Shaping a minibinder against GemA

A protein surface that mixes hydrophobic side chains with lysines, histidines and amides poses a double problem: a binder must cover the greasy parts without stranding the polar groups beside them. Here that surface belongs to the regulatory protein GemA from Ignavibacteria, and the binder is a helical protein of 71 residues. Every structure and outcome below is a computed prediction, not a laboratory measurement.

Target sequence: MSDVQKNISPVSNVQKAKIHIAKSQLNLSDEQYRDILSGFNNRFGNPCNSCTELNFQQAEALLRLFEKLGWKKQRKGVHLKYEIFTNRDPKFATPRQMRSIDALWNSTPNVREKTEEAMNKFIKRITGVDHISFLLASDVHKVIKAIKQL

Starting binder: SDYLPPGDEREVQRSLRAILAQIAALYRAGDDRALRKLVEELVPILNELPPSEFPEERAAAARWLVIVESQ

The two are predicted to dock like this:
């Protein structure tokens, strides 16, 4: 009886964020969402009314159900470097621009340290930003030009 | 480029802020493995959100990504 409860962690903050994103992307109404939640029993044995009542394993099961309903898998995963920055303010360098700088850095013979740390220090000297992820799209050409002049 | 309904937006924001607080706590504790894992879980979440929303949380996550990737 009590041993089952000892091993069950509550829903995580990551899982709660994913659940609400999935609900929105699947266009589930609040009623549909609550109907789905009611298929899970909370720690008291009653139907869940909120995702906060789920344990970790139940939240994973709900996320897998959302995936079966079409969530998240409609876009194929892309394992390209910097792709995590695709959906941000367009004033920032795009993933393609970031990959171009990265590729140029690593293919330039006069670059002694072909590491991200050295690249970001170089970017900071040219543009003042601490990391390529903060680079403005308008400054990409400055960085490329500077690397080519090494 | 769909926006979140207001209720879902609020819950996502609360969750993002809680994740960022957890990340900061792991960093202070020196738990670099758990820190990296949590940052790497946070980033895909932000990638699926409208790019104009949650700018403060995005900026914080980007700073943590720099820390993790510099390790």
């Amino acid at each position: 009886m009590s041993d089952v409860q000892k091993n069950i962690s509550p829903v995580s903050n990551v899982q709660k964020a994913k659940i609400h994103i999935a609900k929105s992307q699947l266009n589930l109404s609040d009623e549909q969402y609550r109907d789905i939640l009611s298929g899970f029993n909370n720690r008291f044995g009653n139907p869940c009314n909120s995702c906060t009542e789920l344990n970790f394993q139940q939240a994973e099961a709900l996320l897998r159900l959302f995936e079966k309903l079409g969530w998240k898998k409609q876009r194929k995963g892309v394992h390209l470097k910097y792709e995590i920055f695709t959906n941000r303010d367009p004033k920032f360098a795009t993933p393609r621009q970031m990959r171009s700088i990265d590729a140029l850095w690593n293919s330039t013979p006069n670059v002694r340290e072909k590491t991200e740390e050295a690249m970001n220090k170089f970017i900071k000297r040219i543009t003042g930003v601490d990391h390529i992820s903060f680079l403005l799209a308008s400054d990409v050409h400055k960085v490329i030009k500077a690397i080519k002049q090494l | 480029s769909d926006y979140l309904p207001p209720g879902d937006e609020r819950e996502v924001q609360r969750s993002l802020r809680a994740i960022l607080a957890q990340i900061a706590a792991l960093y202070r504790a020196g738990d670099d493995r758990a820190l990296r894992k949590l940052v790497e879980e946070l980033v895909p979440i932000l990638n699926e959100l409208p790019p104009s929303e949650f700018p403060e949380e995005r900026a914080a996550a980007a700073r943590w990504l720099v820390i993790v990737e510099s390790q």

Each trial alters the working design, the best binder so far. Replacements are always in the binder, and their contact partners are always in GemA.

Gln22Thr + Asn47Ile, set against the starting binder, is predicted to be weaker. Gln22, in the first helix, hydrogen-bonds to GemA's Asn13, while Asn47 only grazes Glu83 and Ile84. Threonine may be too short to keep that bond, but the variant has no reliable placement, and neither replacement can be singled out.

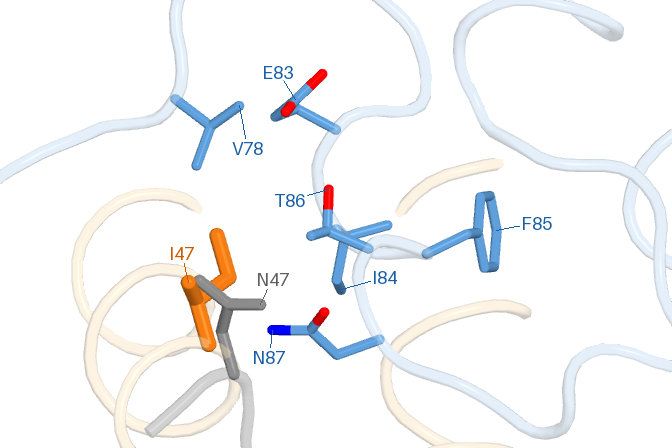
Asn47Ile near GemA's Glu83 and Ile84, with the old side chain gray, the new one orange and target residues blue. The close-ups each come from a single predicted structure, whose polar contacts are dashed; the text follows the consensus of the predictions, so the two can differ.

In the predictions, Ile19Met + Val66Leu appears to compromise binding. Ile19 rests on the target's Asn13 and Val14, and Val66, in the third helix, on His131 and Phe134. Both positions stay hydrophobic, yet no dependable complex forms, so shape may matter.

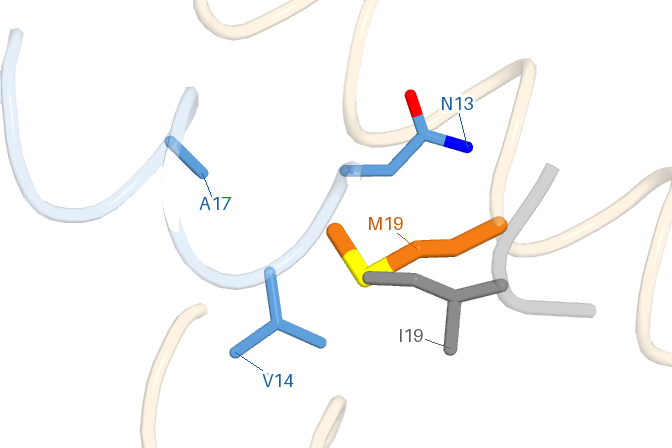
Ile19Met beside GemA's Asn13, Val14 and Ala17.

If Asp8Glu + Glu48Tyr is introduced, predicted binding improves. Glu8 keeps the hydrogen bond to GemA's His20 and the salt bridge to Lys23, although it nears the like-charged Asp30. In the second helix, where Glu48 hardly reached the target, Tyr48 lies against Ile21, Trp71 and Gln74 and makes a backbone hydrogen bond with Gln25. The binder's Val12 and Pro51 also gain contacts. An aromatic ring plausibly suits this hydrophobic patch, though its contribution is not isolated. Both replacements are kept.

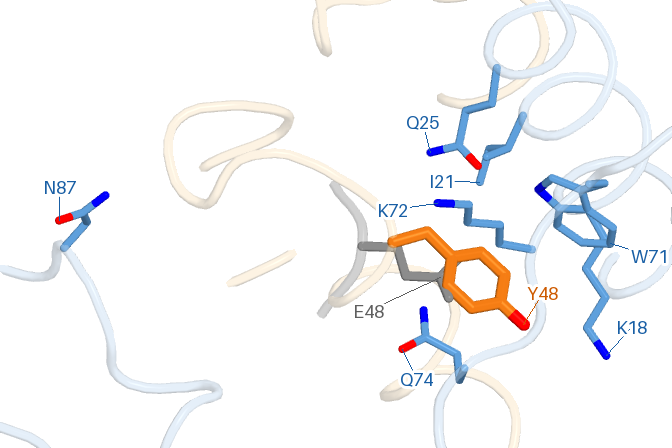
Glu48Tyr among GemA's Ile21, Gln25, Trp71 and Gln74.

What Val12Lys + Ala62Val does is sharply reduce modelled binding. Val12 covers the target's His20 and Ile21, and Ala62 meets Phe85. Charge at the first site or bulk at the second could spoil the fit, but the variant cannot be placed with confidence.

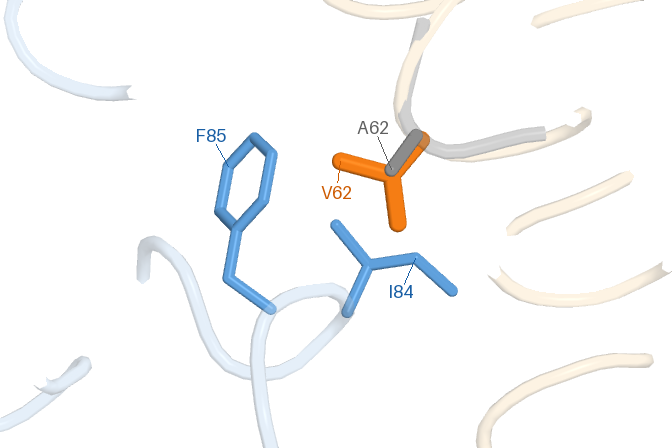
Ala62Val near GemA's Ile84 and Phe85, with the variant laid onto the earlier pose.

With Glu8Met + Ser52Ala, the binder is predicted to fall far short of the working design and finds no clear docking position. Methionine cannot reproduce the polar bonds from Glu8 to GemA's His20 and Lys23. That seems the likelier cause, since the loop residue Ser52 only brushes Asn87.

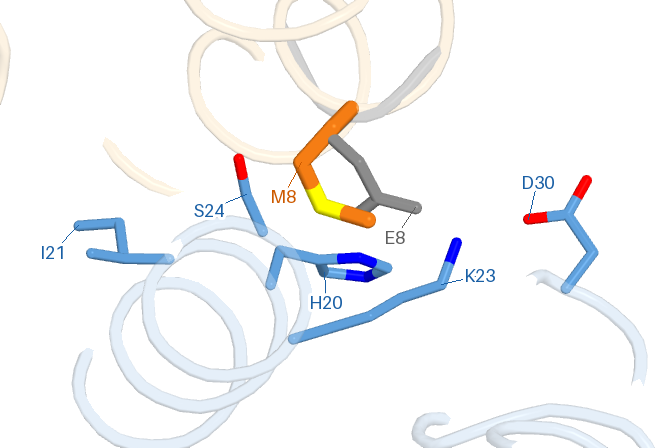
Glu8Met near GemA's His20 and Lys23, with the variant laid onto the earlier pose.

Pro51Tyr versus the working design is computed to be much weaker. The loop proline sits on the target's Thr86, whereas tyrosine just skims Lys81 and the binder docks differently. Proline's compact, rigid ring may hold this loop in a shape that fits.

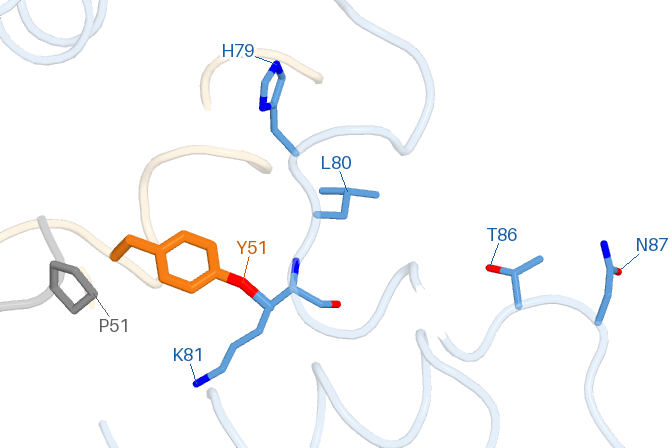
Pro51Tyr with GemA's Lys81, Thr86 and Asn87.

By the calculation, Ile45Asp appears to compromise binding severely. From the second helix, Ile45 presses against GemA's Val14, Ala17 and Lys18, and with aspartate no trustworthy arrangement emerges. Burying a carboxylate on this largely nonpolar patch probably costs more than the nearby lysine can repay.

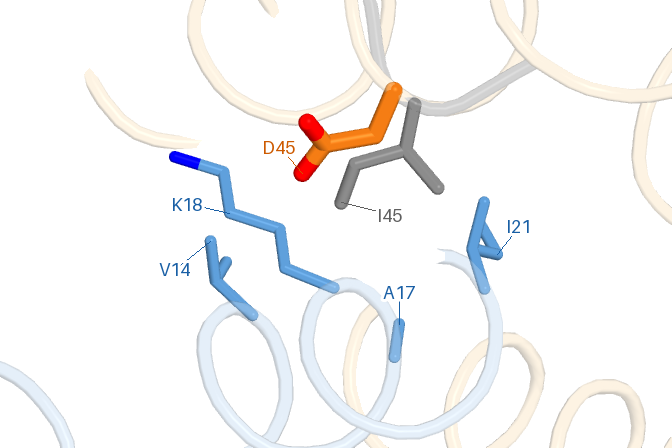
Ile45Asp facing GemA's Val14, Ala17 and Lys18, with the variant laid onto the earlier pose.

If Asn47Gly is introduced, the computed verdict is improvement, and it joins the working design. Asparagine makes only glancing contact with the target's His79, and glycine with Arg75, so the contacts do not explain the gain. Backbone freedom near the end of the second helix is one possibility.

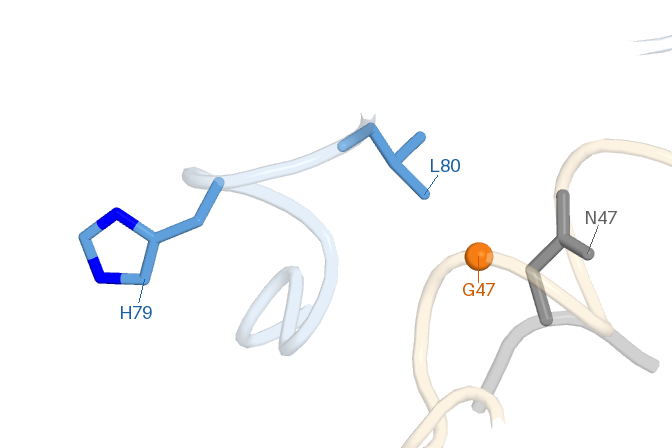
Asn47Gly near GemA's His79 and Leu80.

The effect of Glu41Gln is to reduce predicted binding. Both side chains lean from the second helix onto GemA's Val14. With that contact unchanged, the lost negative charge may matter on this lysine-rich target.

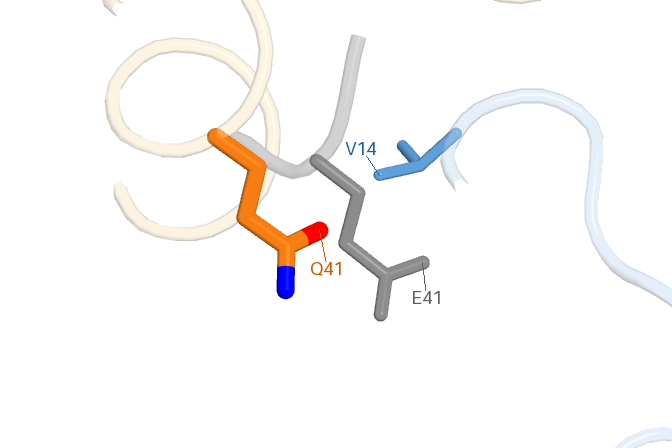
Glu41Gln beside GemA's Val14.

Carrying Glu8Asp + Ser15Ile, the modelled binder greatly underperforms the working design. Asp8 retains the salt bridge to the target's Lys23 but loses the hydrogen bond to His20. Ile15 extends serine's contact with Ala17 to Asn13 and Lys16, while the binder's Val12 leaves Ile21 and its Ala18 leaves Asn13. The added bulk may be levering the first helix out of position.

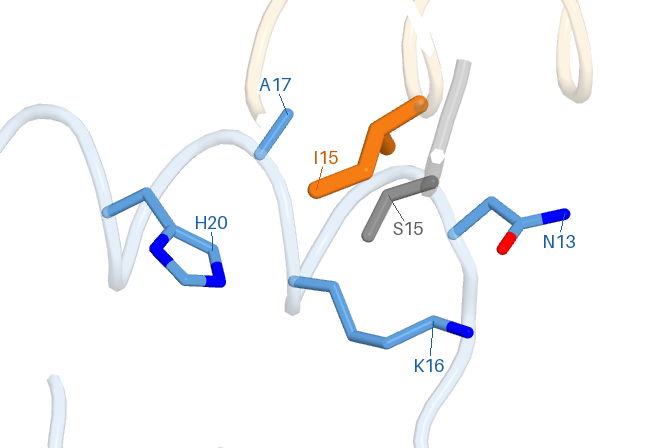
Ser15Ile against GemA's Asn13, Lys16 and Ala17.

Glu8Asp + Tyr48Met, compared with the working design, is predicted to be weaker. Asp8 again keeps its bridge to GemA's Lys23 without the bond to His20. Met48 preserves contacts with Ile21, Lys73 and Gln25 but gives up the one with Trp71. Either loss could be responsible.

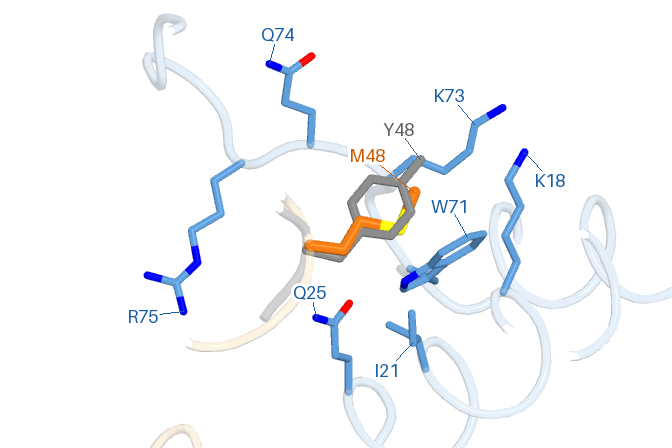
Tyr48Met among GemA's Ile21, Gln25, Trp71 and Lys73.

As modelled, Gln22Glu appears to be neutral and is not adopted. Amide and carboxylate both hydrogen-bond to the target's Asn13, suggesting that reach and a hydrogen-bond acceptor count for more here than charge.

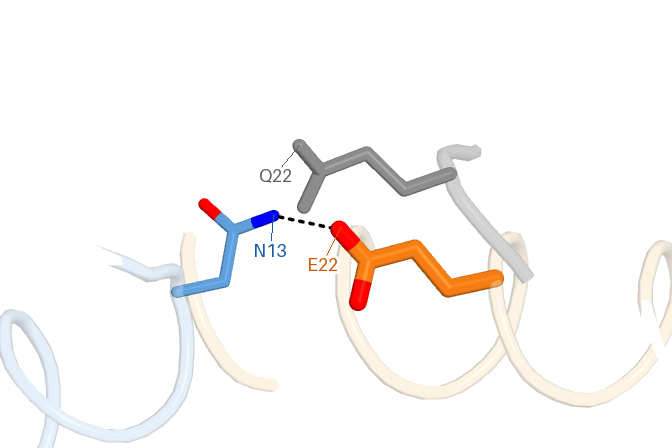
Gln22Glu beside GemA's Asn13.

If Val43Arg + Glu69Thr is introduced, expected binding stays about the same. Neither original residue holds a steady contact in this comparison. Arg43 grazes GemA's Ile84 and Thr69 hydrogen-bonds to His131, perhaps merely replacing a bond to water. The pair is left out.

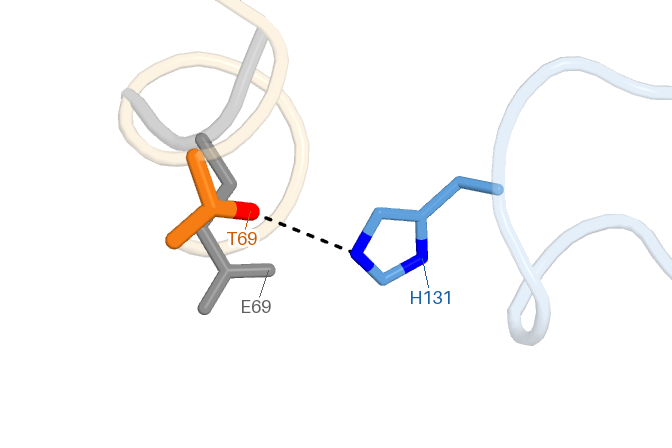
Glu69Thr near GemA's His131, with the old binder laid onto the new pose.

What Pro5Ser + Glu8Asp does is boost predicted binding. In the loop before the first helix, Pro5 scarcely meets the target's Ser24, but Ser5 forms a backbone hydrogen bond with it. Asp8 now holds both His20 and Lys23, lies against Ser24 and avoids Asp30. The binder's Leu4 also gains Ile21, and its Tyr48 gains Lys18. A more pliable loop may help the shorter acid settle. Both replacements are carried forward.

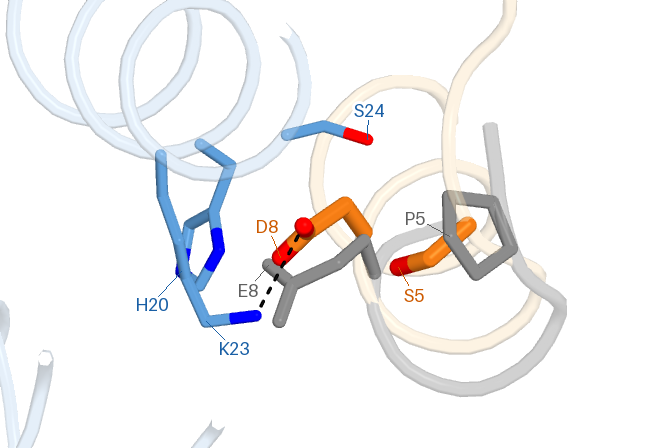
Pro5Ser + Glu8Asp beside GemA's His20, Lys23 and Ser24.

Assessed with Glu41Gln in this new background, the binder is predicted to underperform the working design. Glutamine touches GemA's Val14 more fully than glutamate does, and the binder's Ala62 picks up Ile84. Added contact with a poorer outcome again suggests a role for the charge.

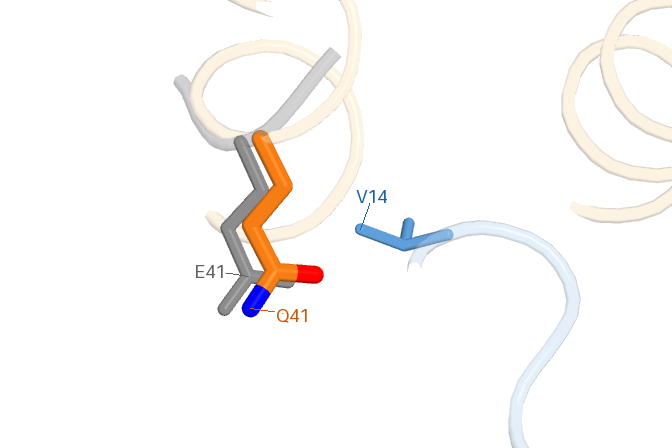
Glu41Gln next to GemA's Val14.

Gly47Glu + Val66Ala versus the working design is computed to be roughly equivalent and is not kept. Position 47 remains at the fringe, near the target's Val78. Ala66 loses His131 and Phe134, and Tyr48 loses Lys18, so these contacts may be dispensable here.

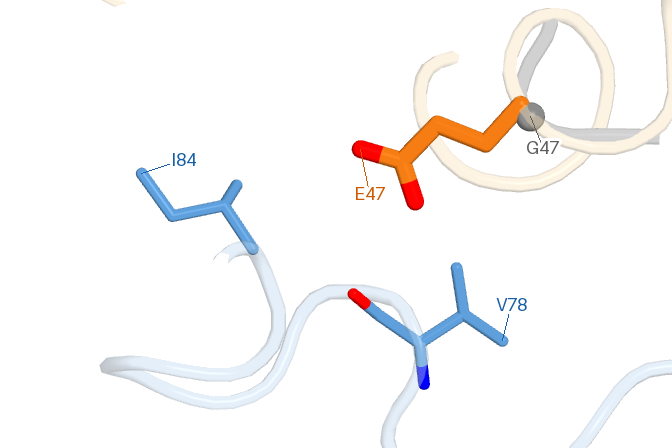
Gly47Glu near GemA's Val78 and Ile84, with the old binder laid onto the new pose.

In the predictions, Ser5Pro + Gln22Glu appears to compromise binding badly. Glu22 still bonds to GemA's Asn13, but Pro5 loses the backbone bond with Ser24, Leu4 leaves Ile21, and Asp8 parts from His20 and nears Asp30. Because Gln22Glu alone was neutral earlier, proline is the likelier cause.

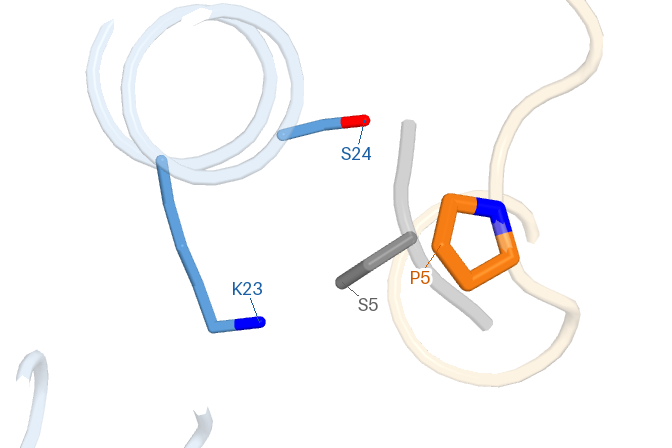
Ser5Pro beside GemA's Lys23 and Ser24.

If Ile45Val + Ala61Asp is introduced, the computed verdict is severe impairment, with no reliable complex. Valine trims the side chain that covers the target's Val14, Ala17 and Lys18, while Asp61 puts a charge where alanine brushed the hydrophobic Ile84. Either could upset the fit.

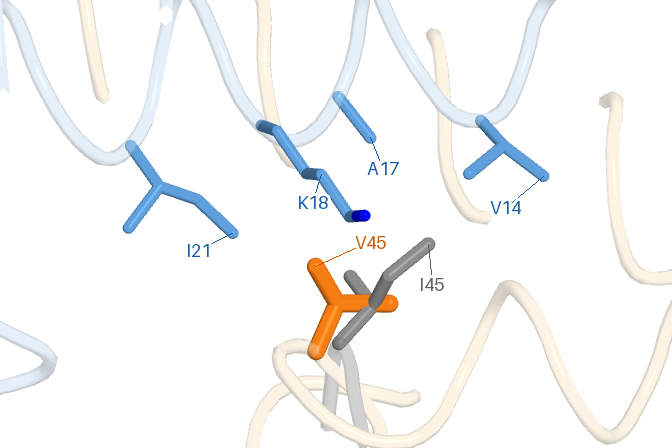
Ile45Val facing GemA's Val14, Ala17 and Lys18, with the variant laid onto the earlier pose.

The best design overall carries Pro5Ser + Asn47Gly + Glu48Tyr, with position 8 back at its original aspartate. It is predicted to bind far better than the starting binder, and its interface is modelled with confidence.

Final binder: SDYLSPGDEREVQRSLRAILAQIAALYRAGDDRALRKLVEELVPILGYLPPSEFPEERAAAARWLVIVESQ

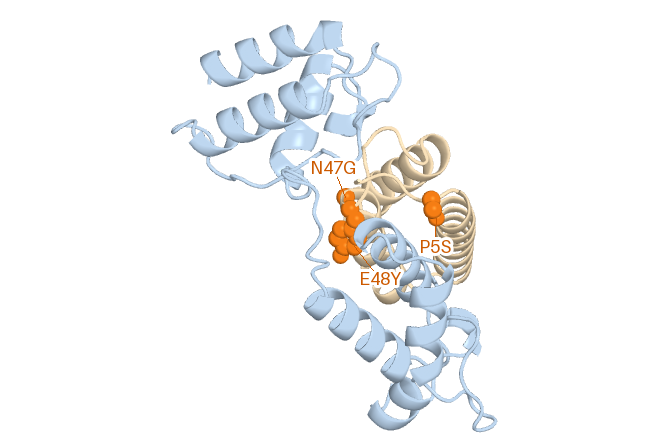
The whole final complex, with GemA pale blue, the binder pale orange and side chains that differ from the start as orange spheres.

The predictions favor a binder that covers GemA's Val14, Ala17 and Ile21 with well-fitting hydrophobic side chains, namely Val12, Ile19 and especially Ile45, and that reaches the target's Trp71 with an aromatic residue at 48. Polar anchors flank this patch: an acid at binder position 8 for His20 and Lys23, serine at 5 for the backbone bond with Ser24, and glutamine or glutamate at 22 for Asn13. They also favor glutamate at 41, glycine at 47 and proline at 51, while 43 and 69 seem more forgiving. They disfavor an acid at 45, tyrosine at 51 and neutralizing Glu41. Less certainly, since the evidence comes from paired replacements, they argue against proline at 5, a nonpolar residue at 8, charge at 12 or 61, and extra bulk at 15 or 62.